# Reviewing swaps in a minibinder for methylglutaconyl-CoA hydratase

The surface of methylglutaconyl-CoA hydratase covered by this binder consisted mostly of loops, with short stretches of helix, and mixed nonpolar side chains and backbone groups with several lysines. The binder, a 66-residue miniprotein, lay across it with its first two helices. All structures here were modeled, and every effect on binding is an estimate that no experiment has checked.

Target sequence: MDIDDRGVAYVTFNRPIVHNAMSADFIQEMQHICATVELDAAVRVVVLTGAGKTFCAGGDLKWMENNISKTRAQRVEETIKLAKMLAALNNLSKPIIGRIQGPAYGGGVGMVSVCDINIGVETAKFALTEVKLGLTPATISPYVVKRIGAANARRNFLNARVFGATEAKTIGLLTDVVTVGELDQAIETEVKMILKCAPGAIASTKKLIDYVDTHTAEENAIYTADNLADAWETEEGKEGIEAFLNKRKASWA

Starting binder: SKYDWYDLRMADFFKDLIEIGDVSPADRREMEETLEDMDEFNRENGGSERLARAIDETREALRRLR

This is the structural model for those sequences.
Amino acid sequence: MDIDDRGVAYVTFNRPIVHNAMSADFIQEMQHICATVELDAAVRVVVLTGAGKTFCAGGDLKWMENNISKTRAQRVEETIKLAKMLAALNNLSKPIIGRIQGPAYGGGVGMVSVCDINIGVETAKFALTEVKLGLTPATISPYVVKRIGAANARRNFLNARVFGATEAKTIGLLTDVVTVGELDQAIETEVKMILKCAPGAIASTKKLIDYVDTHTAEENAIYTADNLADAWETEEGKEGIEAFLNKRKASWA
Amino acid sequence: SKYDWYDLRMADFFKDLIEIGDVSPADRREMEETLEDMDEFNRENGGSERLARAIDETREALRRLR
């Protein structure tokens, strides 16, 4: 993980020889990165990408082989570690930009689904390959289904079909699709927009999105009123309003 | 070697794409480059005959698409 002087954390999957497959070490390192980034006030945004030609190939062969010899309880315990990693990424208080430089399949689609903004190359391909192994995309399914909807999940989970970047954008897995030569500039554009925003307000807004999506209109009326009242009382809220009224840049910009 | 499984999976993934026929010129270039990287790595790391055959079969399938 490399953090620049603006607070952009560049996180790169660096197992290109195995197509950035998710090992037990991969899962543990990602949880550690999330914990580190969460506590580091200097980090404003995360850019997540893979080294080499593949974004992430999903579950590592060694990880799967080790599970064969485990009890049911031990396998559930190992799978919970993956679920915790996905939750840590999904709930990170900083925005995550997925730089999808190549294909993702299996658990790799899960890694894409927990990023807030996904910019992919036009040649990127995706597949939910678990059913070809007699397995299910169990731990990633809450995130992927929420991202692409149940109808698109039924179309793509049950036959392990390969789909391209244009379809991925249409169904919501990717936010935007660009050429390989355009990718770094597209990422930089998203970074610059985020850096103009208050970090605390961004964190609160990520929580707000999740809350309103899962609650009733009555619950949301109370929650949103409280959320905004709290925002007005923050130092960021005071600074943002004052800067606006005085026609100056806010301190975080 | 332990790396063979990952690259054999990638070759199968490419064969599935080729069979569907949804392969753009950009897709072809990306697949050819990836296959070459896999082939070079295989030669440098002990050389699996099975993986070499899978790579060559995938290259042949690409050539037939024209």
């Amino acid at each position: 993980m490399d953090i620049d002087d603006r607070g952009v954390a560049y996180v790169t999957f660096n197992r290109p020889i195995v197509h950035n497959a998710m090992s037990a070490d991969f899962i543990q390192e990602m949880q550690h990165i999330c914990a580190t980034v969460e506590l580091d006030a200097a980090v404003r945004v995360v850019v997540l990408t893979g080294a080499g030609k593949t974004f992430c190939a999903g579950g590592d062969l060694k990880w799967m082989e080790n599970n064969i010899s485990k009890t049911r309880a031990q396998r559930v315990e190992e799978t919970i570690k993956l679920a915790k990693m996905l939750a840590a990424l999904n709930n990170l208080s900083k925005p995550i930009i997925g730089r999808i430089q190549g294909p993702a399949y299996g658990g790799g689609v899960g890694m894409v689904s927990v990023c807030d903004i996904n910019i992919g190359v036009e040649t990127a391909k995706f597949a939910l390959t678990e059913v070809k192994l007699g397995l299910t995309p169990a731990t990633i399914s809450p995130y992927v289904v929420k991202r692409i909807g149940a109808a698109n999940a039924r179309r793509n989970f049950l036959n392990a079909r390969v789909f391209g970047a244009t379809e991925a954008k249409t169904i919501g897995l990717l936010t935007d699709v660009v050429t390989v030569g355009e990718l770094d500039q597209a990422i930089e554009t998203e970074v610059k927009m985020i850096l103009k925003c208050a970090p605390g307000a961004i964190a609160s807004t990520k929580k707000l999105i999740d809350y309103v999506d899962t609650h009733t209109a009555e619950e949301n009326a109370i929650y949103t009123a409280d959320n905004l009242a709290d925002a007005w009382e923050t130092e960021e809220g005071k600074e943002g309003i004052e800067a606006f009224l005085n026609k100056r840049k806010a301190s975080w910009a | 070697s332990k790396y063979d499984w990952y690259d054999l999976r990638m070759a199968d993934f490419f064969k599935d794409l080729i069979e569907i026929g949804d392969v753009s010129p950009a897709d072809r270039r990306e697949m050819e480059e990836t296959l070459e990287d896999m082939d070079e790595f295989n030669r440098e790391n002990g050389g699996s005959e099975r993986l070499a055959r899978a790579i060559d079969e995938t290259r042949e399938a690409l050539r037939r698409l024209r």

At the outset, binder helix 1 ran from the target's Val18 and Leu61, past His19 and Tyr105, to Val162 and Lys132. Helix 2 presented acidic side chains to the target's Lys53 and Lys125. A script chose the swaps, and each mutant was built on and compared with the best design so far, called the reference.

## Met10→Arg

The binder's Met10, in helix 1, rested against the target's His19 and Tyr105. The arginine mutant underperformed the reference in silico and could not be placed reliably on the target. A charged guanidinium group was probably a poor substitute for a flexible, nonpolar chain beside these rings.

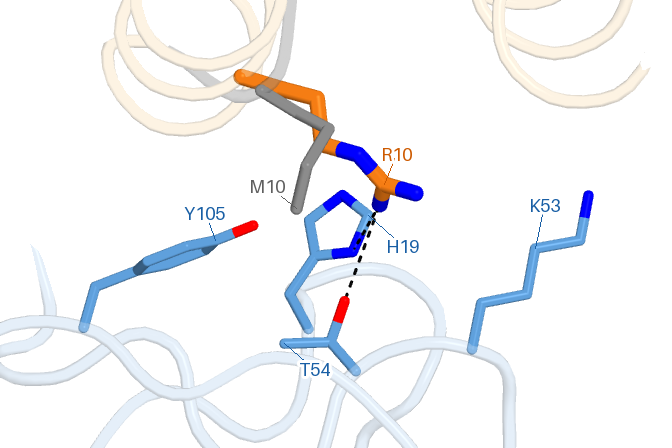
Met10→Arg near the target's His19, Lys53, Thr54 and Tyr105, with the old side chain gray, the new one orange and target residues blue. The close-ups each come from a single predicted structure, whose polar contacts are dashed; the text follows the consensus of the predictions, so the two can differ.

## Ala26→Val, Asp27→Glu and Glu33→Asp

In binder helix 2, Ala26 grazed the target's Glu122 and Thr123, while Asp27 and Glu33 formed salt bridges with its Lys125 and Lys53, respectively. Together the swaps underperformed in silico, leaving the binding mode uncertain. Both charges survived, so altered reach or the branched valine may have mattered, but the effects could not be separated.

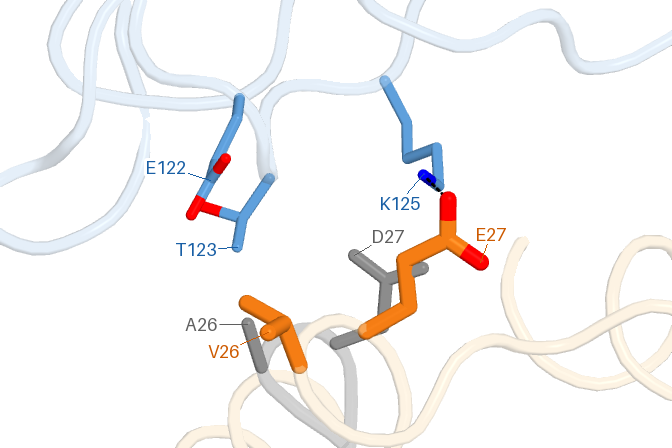
Asp27→Glu and Ala26→Val beside the target's Glu122, Thr123 and Lys125.

## Lys2→Ser

Lys2, in the binder's N-terminal loop, had no consistent partner on the target. With serine there, the mutant performed on a par with the reference in silico and was not kept. Ser2 only brushed the target's Leu61, suggesting that little depended on this position.

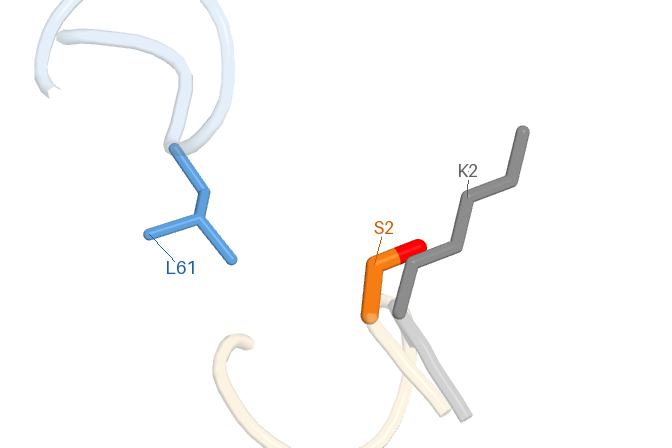
Lys2→Ser next to the target's Leu61.

## Asp27→Ala

This swap removed the binder carboxylate that paired with the target's Lys125. In silico the mutant underperformed, and no dependable pose emerged. Alanine suits a helix but cannot balance a lysine's charge, so the lost salt bridge was the likely cause.

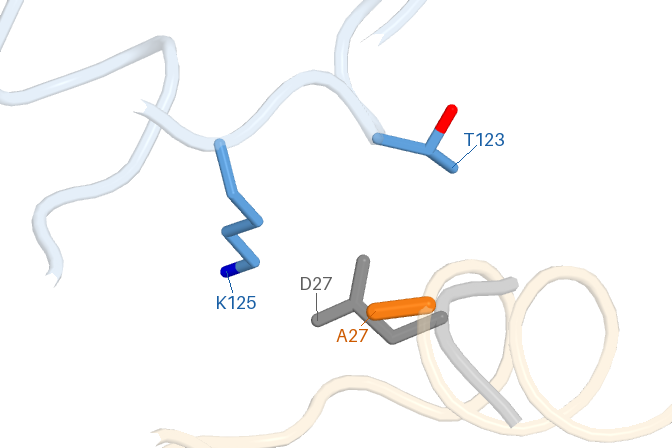
Asp27→Ala with the target's Thr123 and Lys125.

## Asp27→Tyr

Here the binder's partner for target Lys125 became a large aromatic residue. This mutant also underperformed in silico, with its position on the target unresolved. Since neither a small nor a large neutral side chain could stand in for aspartate, the negative charge appeared to matter.

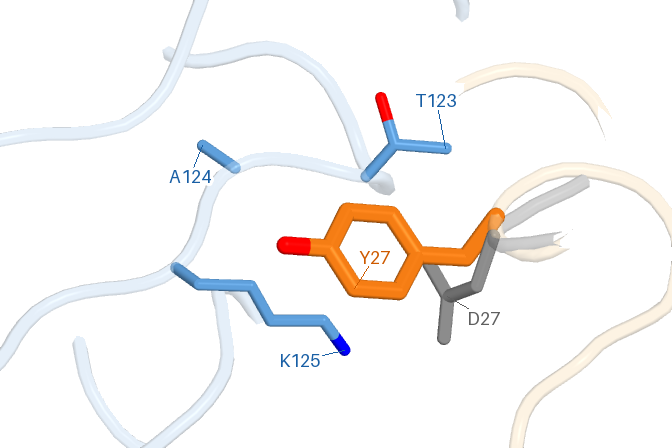
Asp27→Tyr, laid onto the earlier design's pose, near the target's Thr123, Ala124 and Lys125.

## Asp16→Glu and Glu30→Phe

Both binder residues made salt bridges, Asp16 in helix 1 with the target's Lys132 and Glu30 in helix 2 with its Lys53. The double mutant outperformed the reference in silico and replaced it.

Phe30 lay against the target's Lys53, Pro103 and Thr123, while Glu16 only skimmed Lys132, Arg161 and Val162. Elsewhere, binder Tyr6 reached target His19, Phe13 traded Lys125 for Thr129, and Met10 left Tyr105. Covering the proline and the lysine's hydrocarbon stem with a ring may have helped, though neither swap was tested alone.

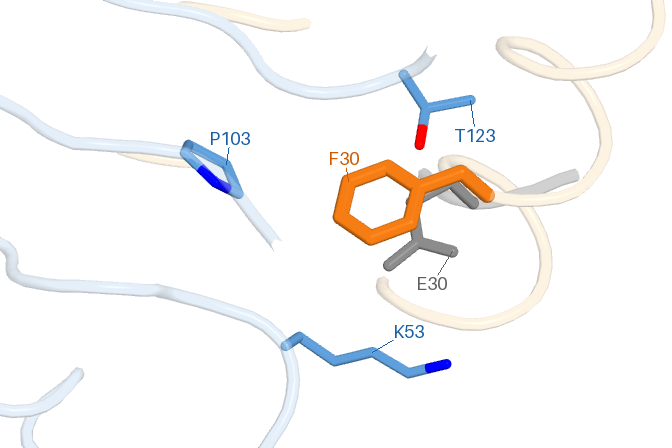
Glu30→Phe among the target's Lys53, Pro103 and Thr123.

## Lys2→Ser, Ala11→Ile and Phe41→Tyr

The binder's Lys2 now lightly touched the target's Leu61 and Glu65, Ala11 in helix 1 had no lasting target contact, and Phe41 in helix 2 leaned on the target's Ile17. This combination outperformed in silico, and all three swaps were carried forward.

Ser2 grazed Leu61, Ile11 stayed clear of the target, and Tyr41 still met Ile17, so the contacts did not explain the gain. Serine alone had been neutral earlier, which hinted at the other swaps without singling out either.

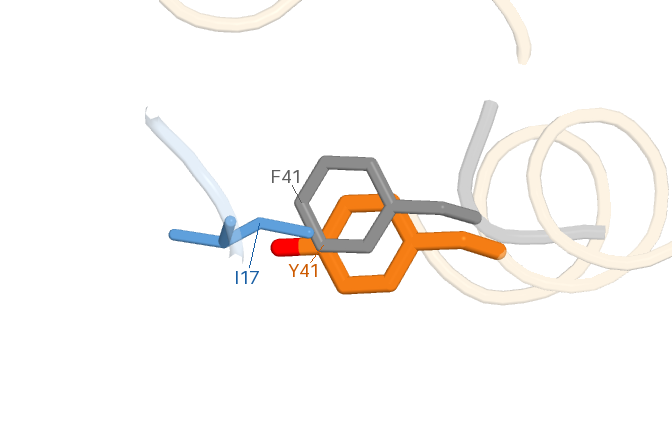
Phe41→Tyr against the target's Ile17.

## Arg9→Met and Phe30→Val

In the reference, binder Arg9 of helix 1 hydrogen-bonded to the backbone of target Ala57, and Phe30 covered Lys53, Pro103 and Thr123. The pair of swaps underperformed in silico.

Met9 settled against the target's Tyr105, and Val30 retained only Thr123. The binder also lost Tyr6's hydrogen bond to Asp60, Met10's contact with Pro103 and a salt bridge that Glu16 had been making with Lys132. Methionine cannot donate arginine's hydrogen bond and valine has little reach, so either could have contributed.

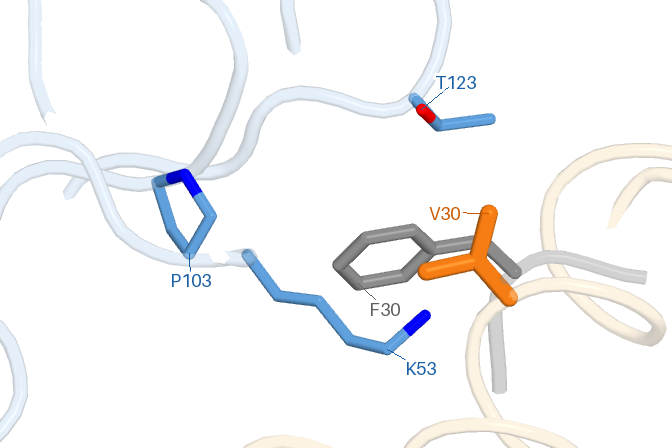
Phe30→Val with the target's Lys53, Pro103 and Thr123.

## Phe13→Arg

The ring of binder Phe13, in helix 1, sat among the target's Tyr105, Ala127, Thr129 and Val162. Arginine underperformed by a wide margin in silico, and the model gave no trustworthy complex. This uncharged patch probably could not accommodate a long, positive side chain.

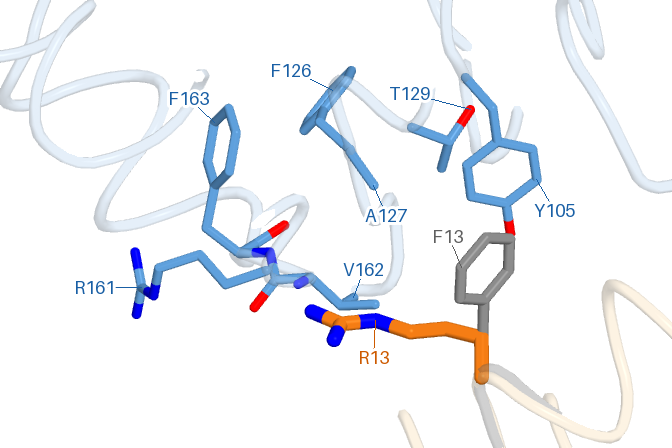
Phe13→Arg, laid onto the earlier design's pose, amid target residues including Tyr105, Ala127, Thr129 and Val162.

## Leu17→Lys and Asp27→Pro

Binder Leu17, in helix 1, nestled against the target's Lys125 and Val162, and Asp27 paired with that same lysine. The mutant underperformed severely in silico, with no reliable placement. It put a positive charge near Lys125, removed that lysine's acidic partner and risked distorting helix 2 with proline, any of which might have hurt.

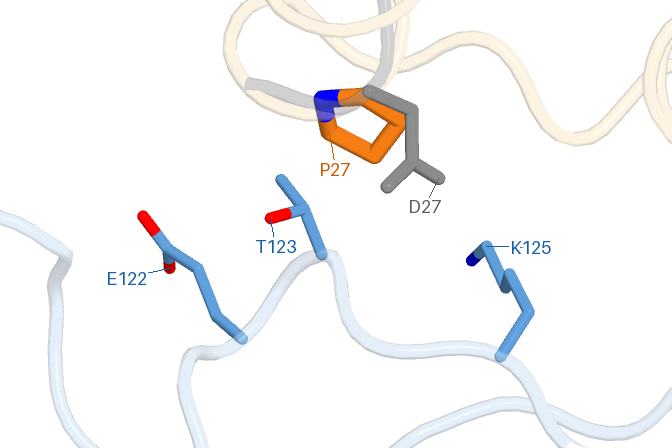
Asp27→Pro, laid onto the earlier design's pose, beside the target's Glu122, Thr123 and Lys125.

## Trp5→Tyr and Phe30→Gln

Trp5, early in binder helix 1, contacted the target's Leu61, while Phe30 lay over Lys53, Pro103 and Thr123. In silico this mutant roughly matched the reference, which stayed in place.

Tyr5 kept the Leu61 contact, although binder Tyr6 no longer nestled against that leucine, and Gln30 touched only Thr123. A ring at position 30 thus seemed dispensable, unless Tyr5 compensated. Valine had kept the same contact as glutamine, so the earlier decline could not simply be blamed on losing the ring.

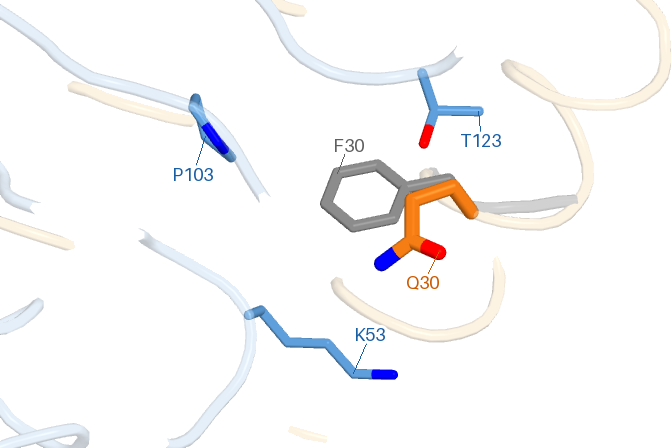
Phe30→Gln near the target's Lys53, Pro103 and Thr123.

## Met38→Glu

Met38, in binder helix 2, made only glancing contact with the target's His19. Glutamate here underperformed in silico and found no stable target partner. The target's Lys53 lost its salt bridge with binder Glu33 and met Thr34 and Asp37 instead, while the Tyr6–Asp60 hydrogen bond and the Met10–Pro103 contact disappeared. Such scattered changes suggested that the methionine helped hold the binder's helices in position.

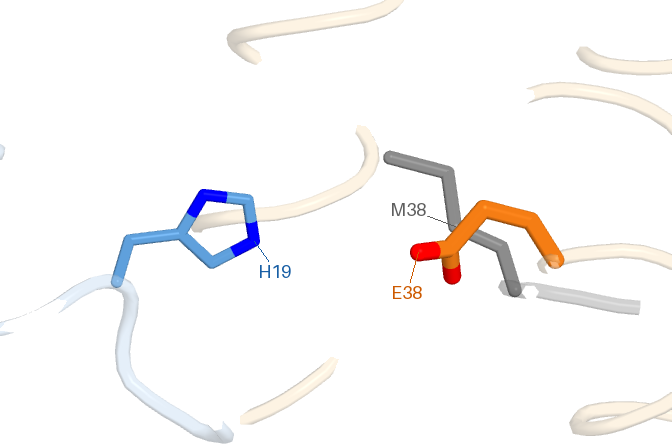
Met38→Glu near the target's His19.

## Glu16→Lys

This swap reversed the charge of binder Glu16, which formed a salt bridge with the target's Lys132. The result was a large underperformance in silico and an ill-defined pose. Repulsion from Lys132, and perhaps from the target's nearby Arg161, was the simplest explanation.

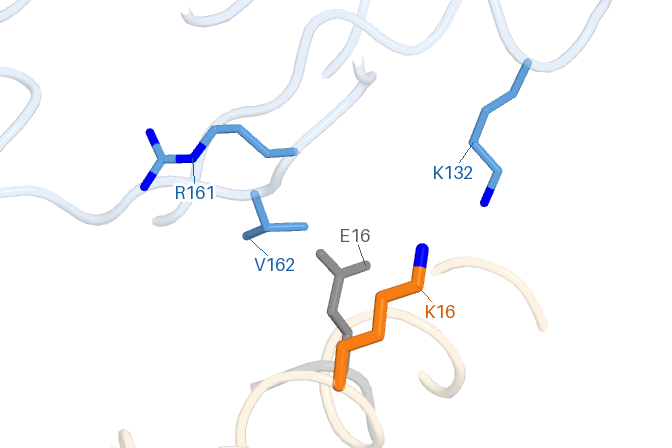
Glu16→Lys with the target's Lys132, Arg161 and Val162.

## Tyr41→Trp

The binder's Tyr41 rested on the target's Ile17. Tryptophan made no appreciable difference in silico and was not adopted. It kept the same contact, as phenylalanine had, so this site appeared to accept aromatic rings of varying size.

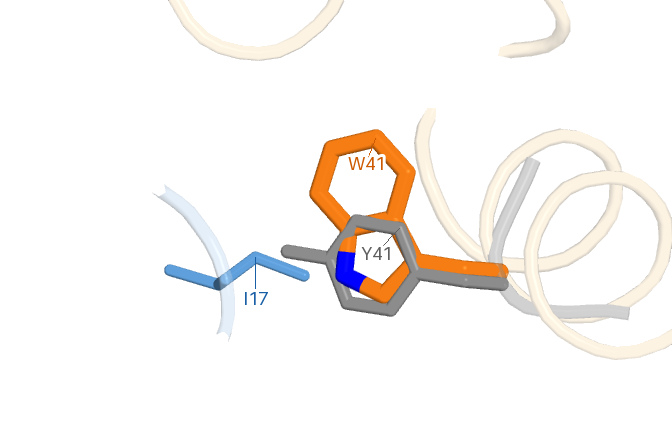
Tyr41→Trp against the target's Ile17.

## Tyr3→Trp and Tyr6→Val

In binder helix 1, Tyr3 touched the target's Ile17 and Val18. Tyr6 lay against Val18, His19, Ala21 and Leu61, and hydrogen-bonded to Asp60 and the Leu61 backbone. The mutant underperformed heavily in silico, and its pose could not be established. Valine lacks the reach and polar group for those hydrogen bonds, although the bulkier Trp3 may also have interfered.

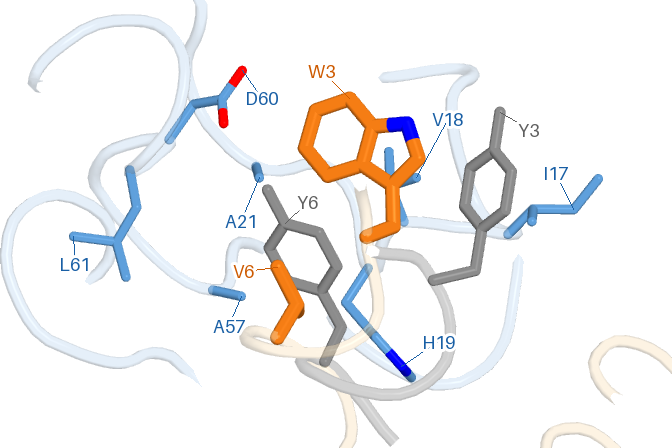
Tyr6→Val and Tyr3→Trp near the target's Ile17, Val18, His19, Ala21, Asp60 and Leu61.

## Tyr6→His

This time binder Tyr6, with its contacts around target Val18 and hydrogen bonds to Asp60 and Leu61, was swapped alone. Histidine outperformed it in silico, giving a new reference.

His6 fitted against the target's Val18, Asp60 and Leu61 and kept the hydrogen bond to the Leu61 backbone, though not the one to Asp60. Binder Arg9 gained a hydrogen bond to the Gly59 backbone, and Met10 reached Thr54 and Tyr105, while the Phe13–Ala127 contact and the Glu33–Lys53 salt bridge lapsed. The smaller polar ring may have let helix 1 seat more snugly.

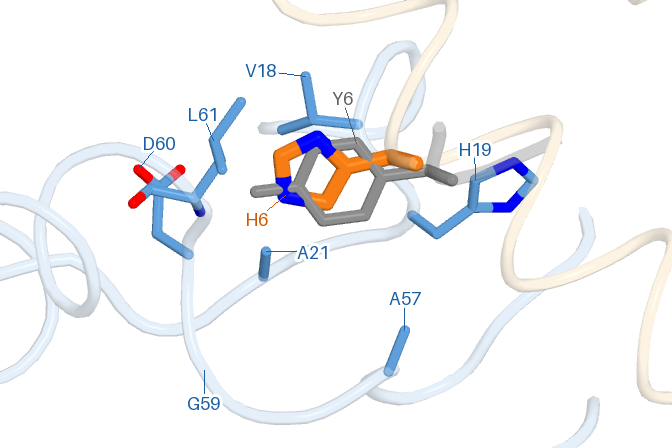
Tyr6→His among target residues including Val18, Gly59, Asp60 and Leu61.

## Phe13→Ala

Binder Phe13 now touched the target's Tyr105, Thr129 and Val162. The alanine mutant outperformed the reference in silico and was kept. Ala13 touched only Tyr105, so its own contacts did not account for the gain. Taken with the arginine result, this suggested a tight site where removing bulk eased the fit of the helix.

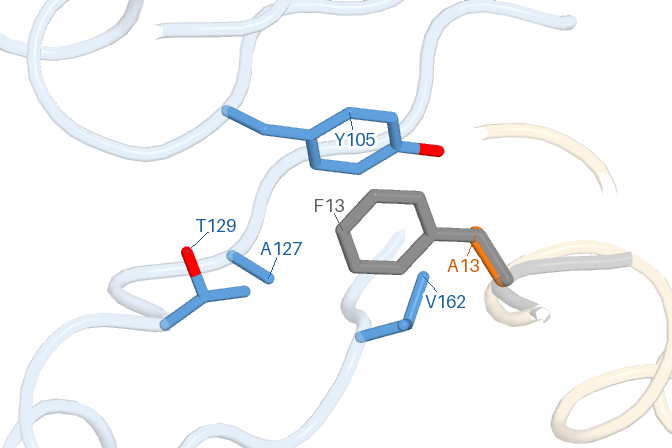
Phe13→Ala beside the target's Tyr105, Ala127, Thr129 and Val162.

## What this target wants from a binder

The Phe13→Ala mutant was the best design overall. It far outperformed the start in silico, had a confidently modeled interface, and carried Ser2, His6, Ile11, Ala13, Glu16, Phe30 and Tyr41 as its changes.

Final binder: SSYDWHDLRMIDAFKELIEIGDVSPADRRFMEETLEDMDEYNRENGGSERLARAIDETREALRRLR

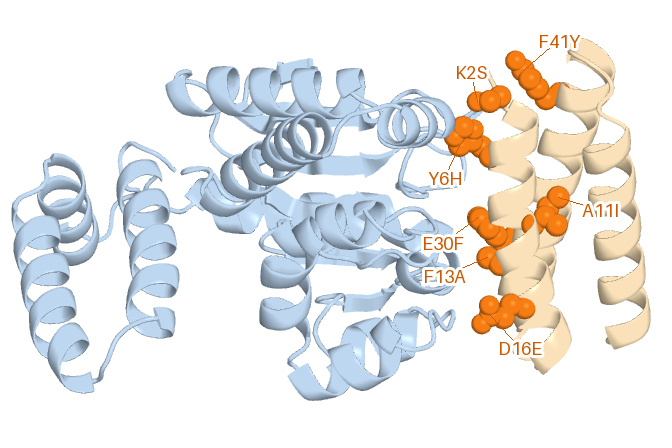
The whole final complex, with the target pale blue, the binder pale orange and side chains that differ from the start as orange spheres.

Along binder helix 1, the predictions favored a compact, hydrogen-bonding ring at position 6 for the target's Leu61 backbone, methionine over arginine at 10 for the patch around His19 and Tyr105, and a small residue at 13. Arg9's backbone hydrogen bonds, Asp7's hydrogen bond to target His19 and Leu17's nonpolar contact with target Val162 also carried the modeled interface, though none was tested alone.

The predictions also favored acids facing the target's lysines, with Glu16 at Lys132 and Asp27 at Lys125. The target's Lys53 was more flexible about partners, ending up paired with binder Asp37. Aromatic residues suited binder positions 5 and 41, against target Leu61 and Ile17, and position 30 took phenylalanine without clearly requiring it.

The swaps to avoid, by these estimates, were positive charges at binder positions 10, 13 and 16, loss of the acid at 27, and glutamate in place of Met38. Lysine at 17, proline at 27 and valine at 6 were also suspect, although each was seen only alongside another swap.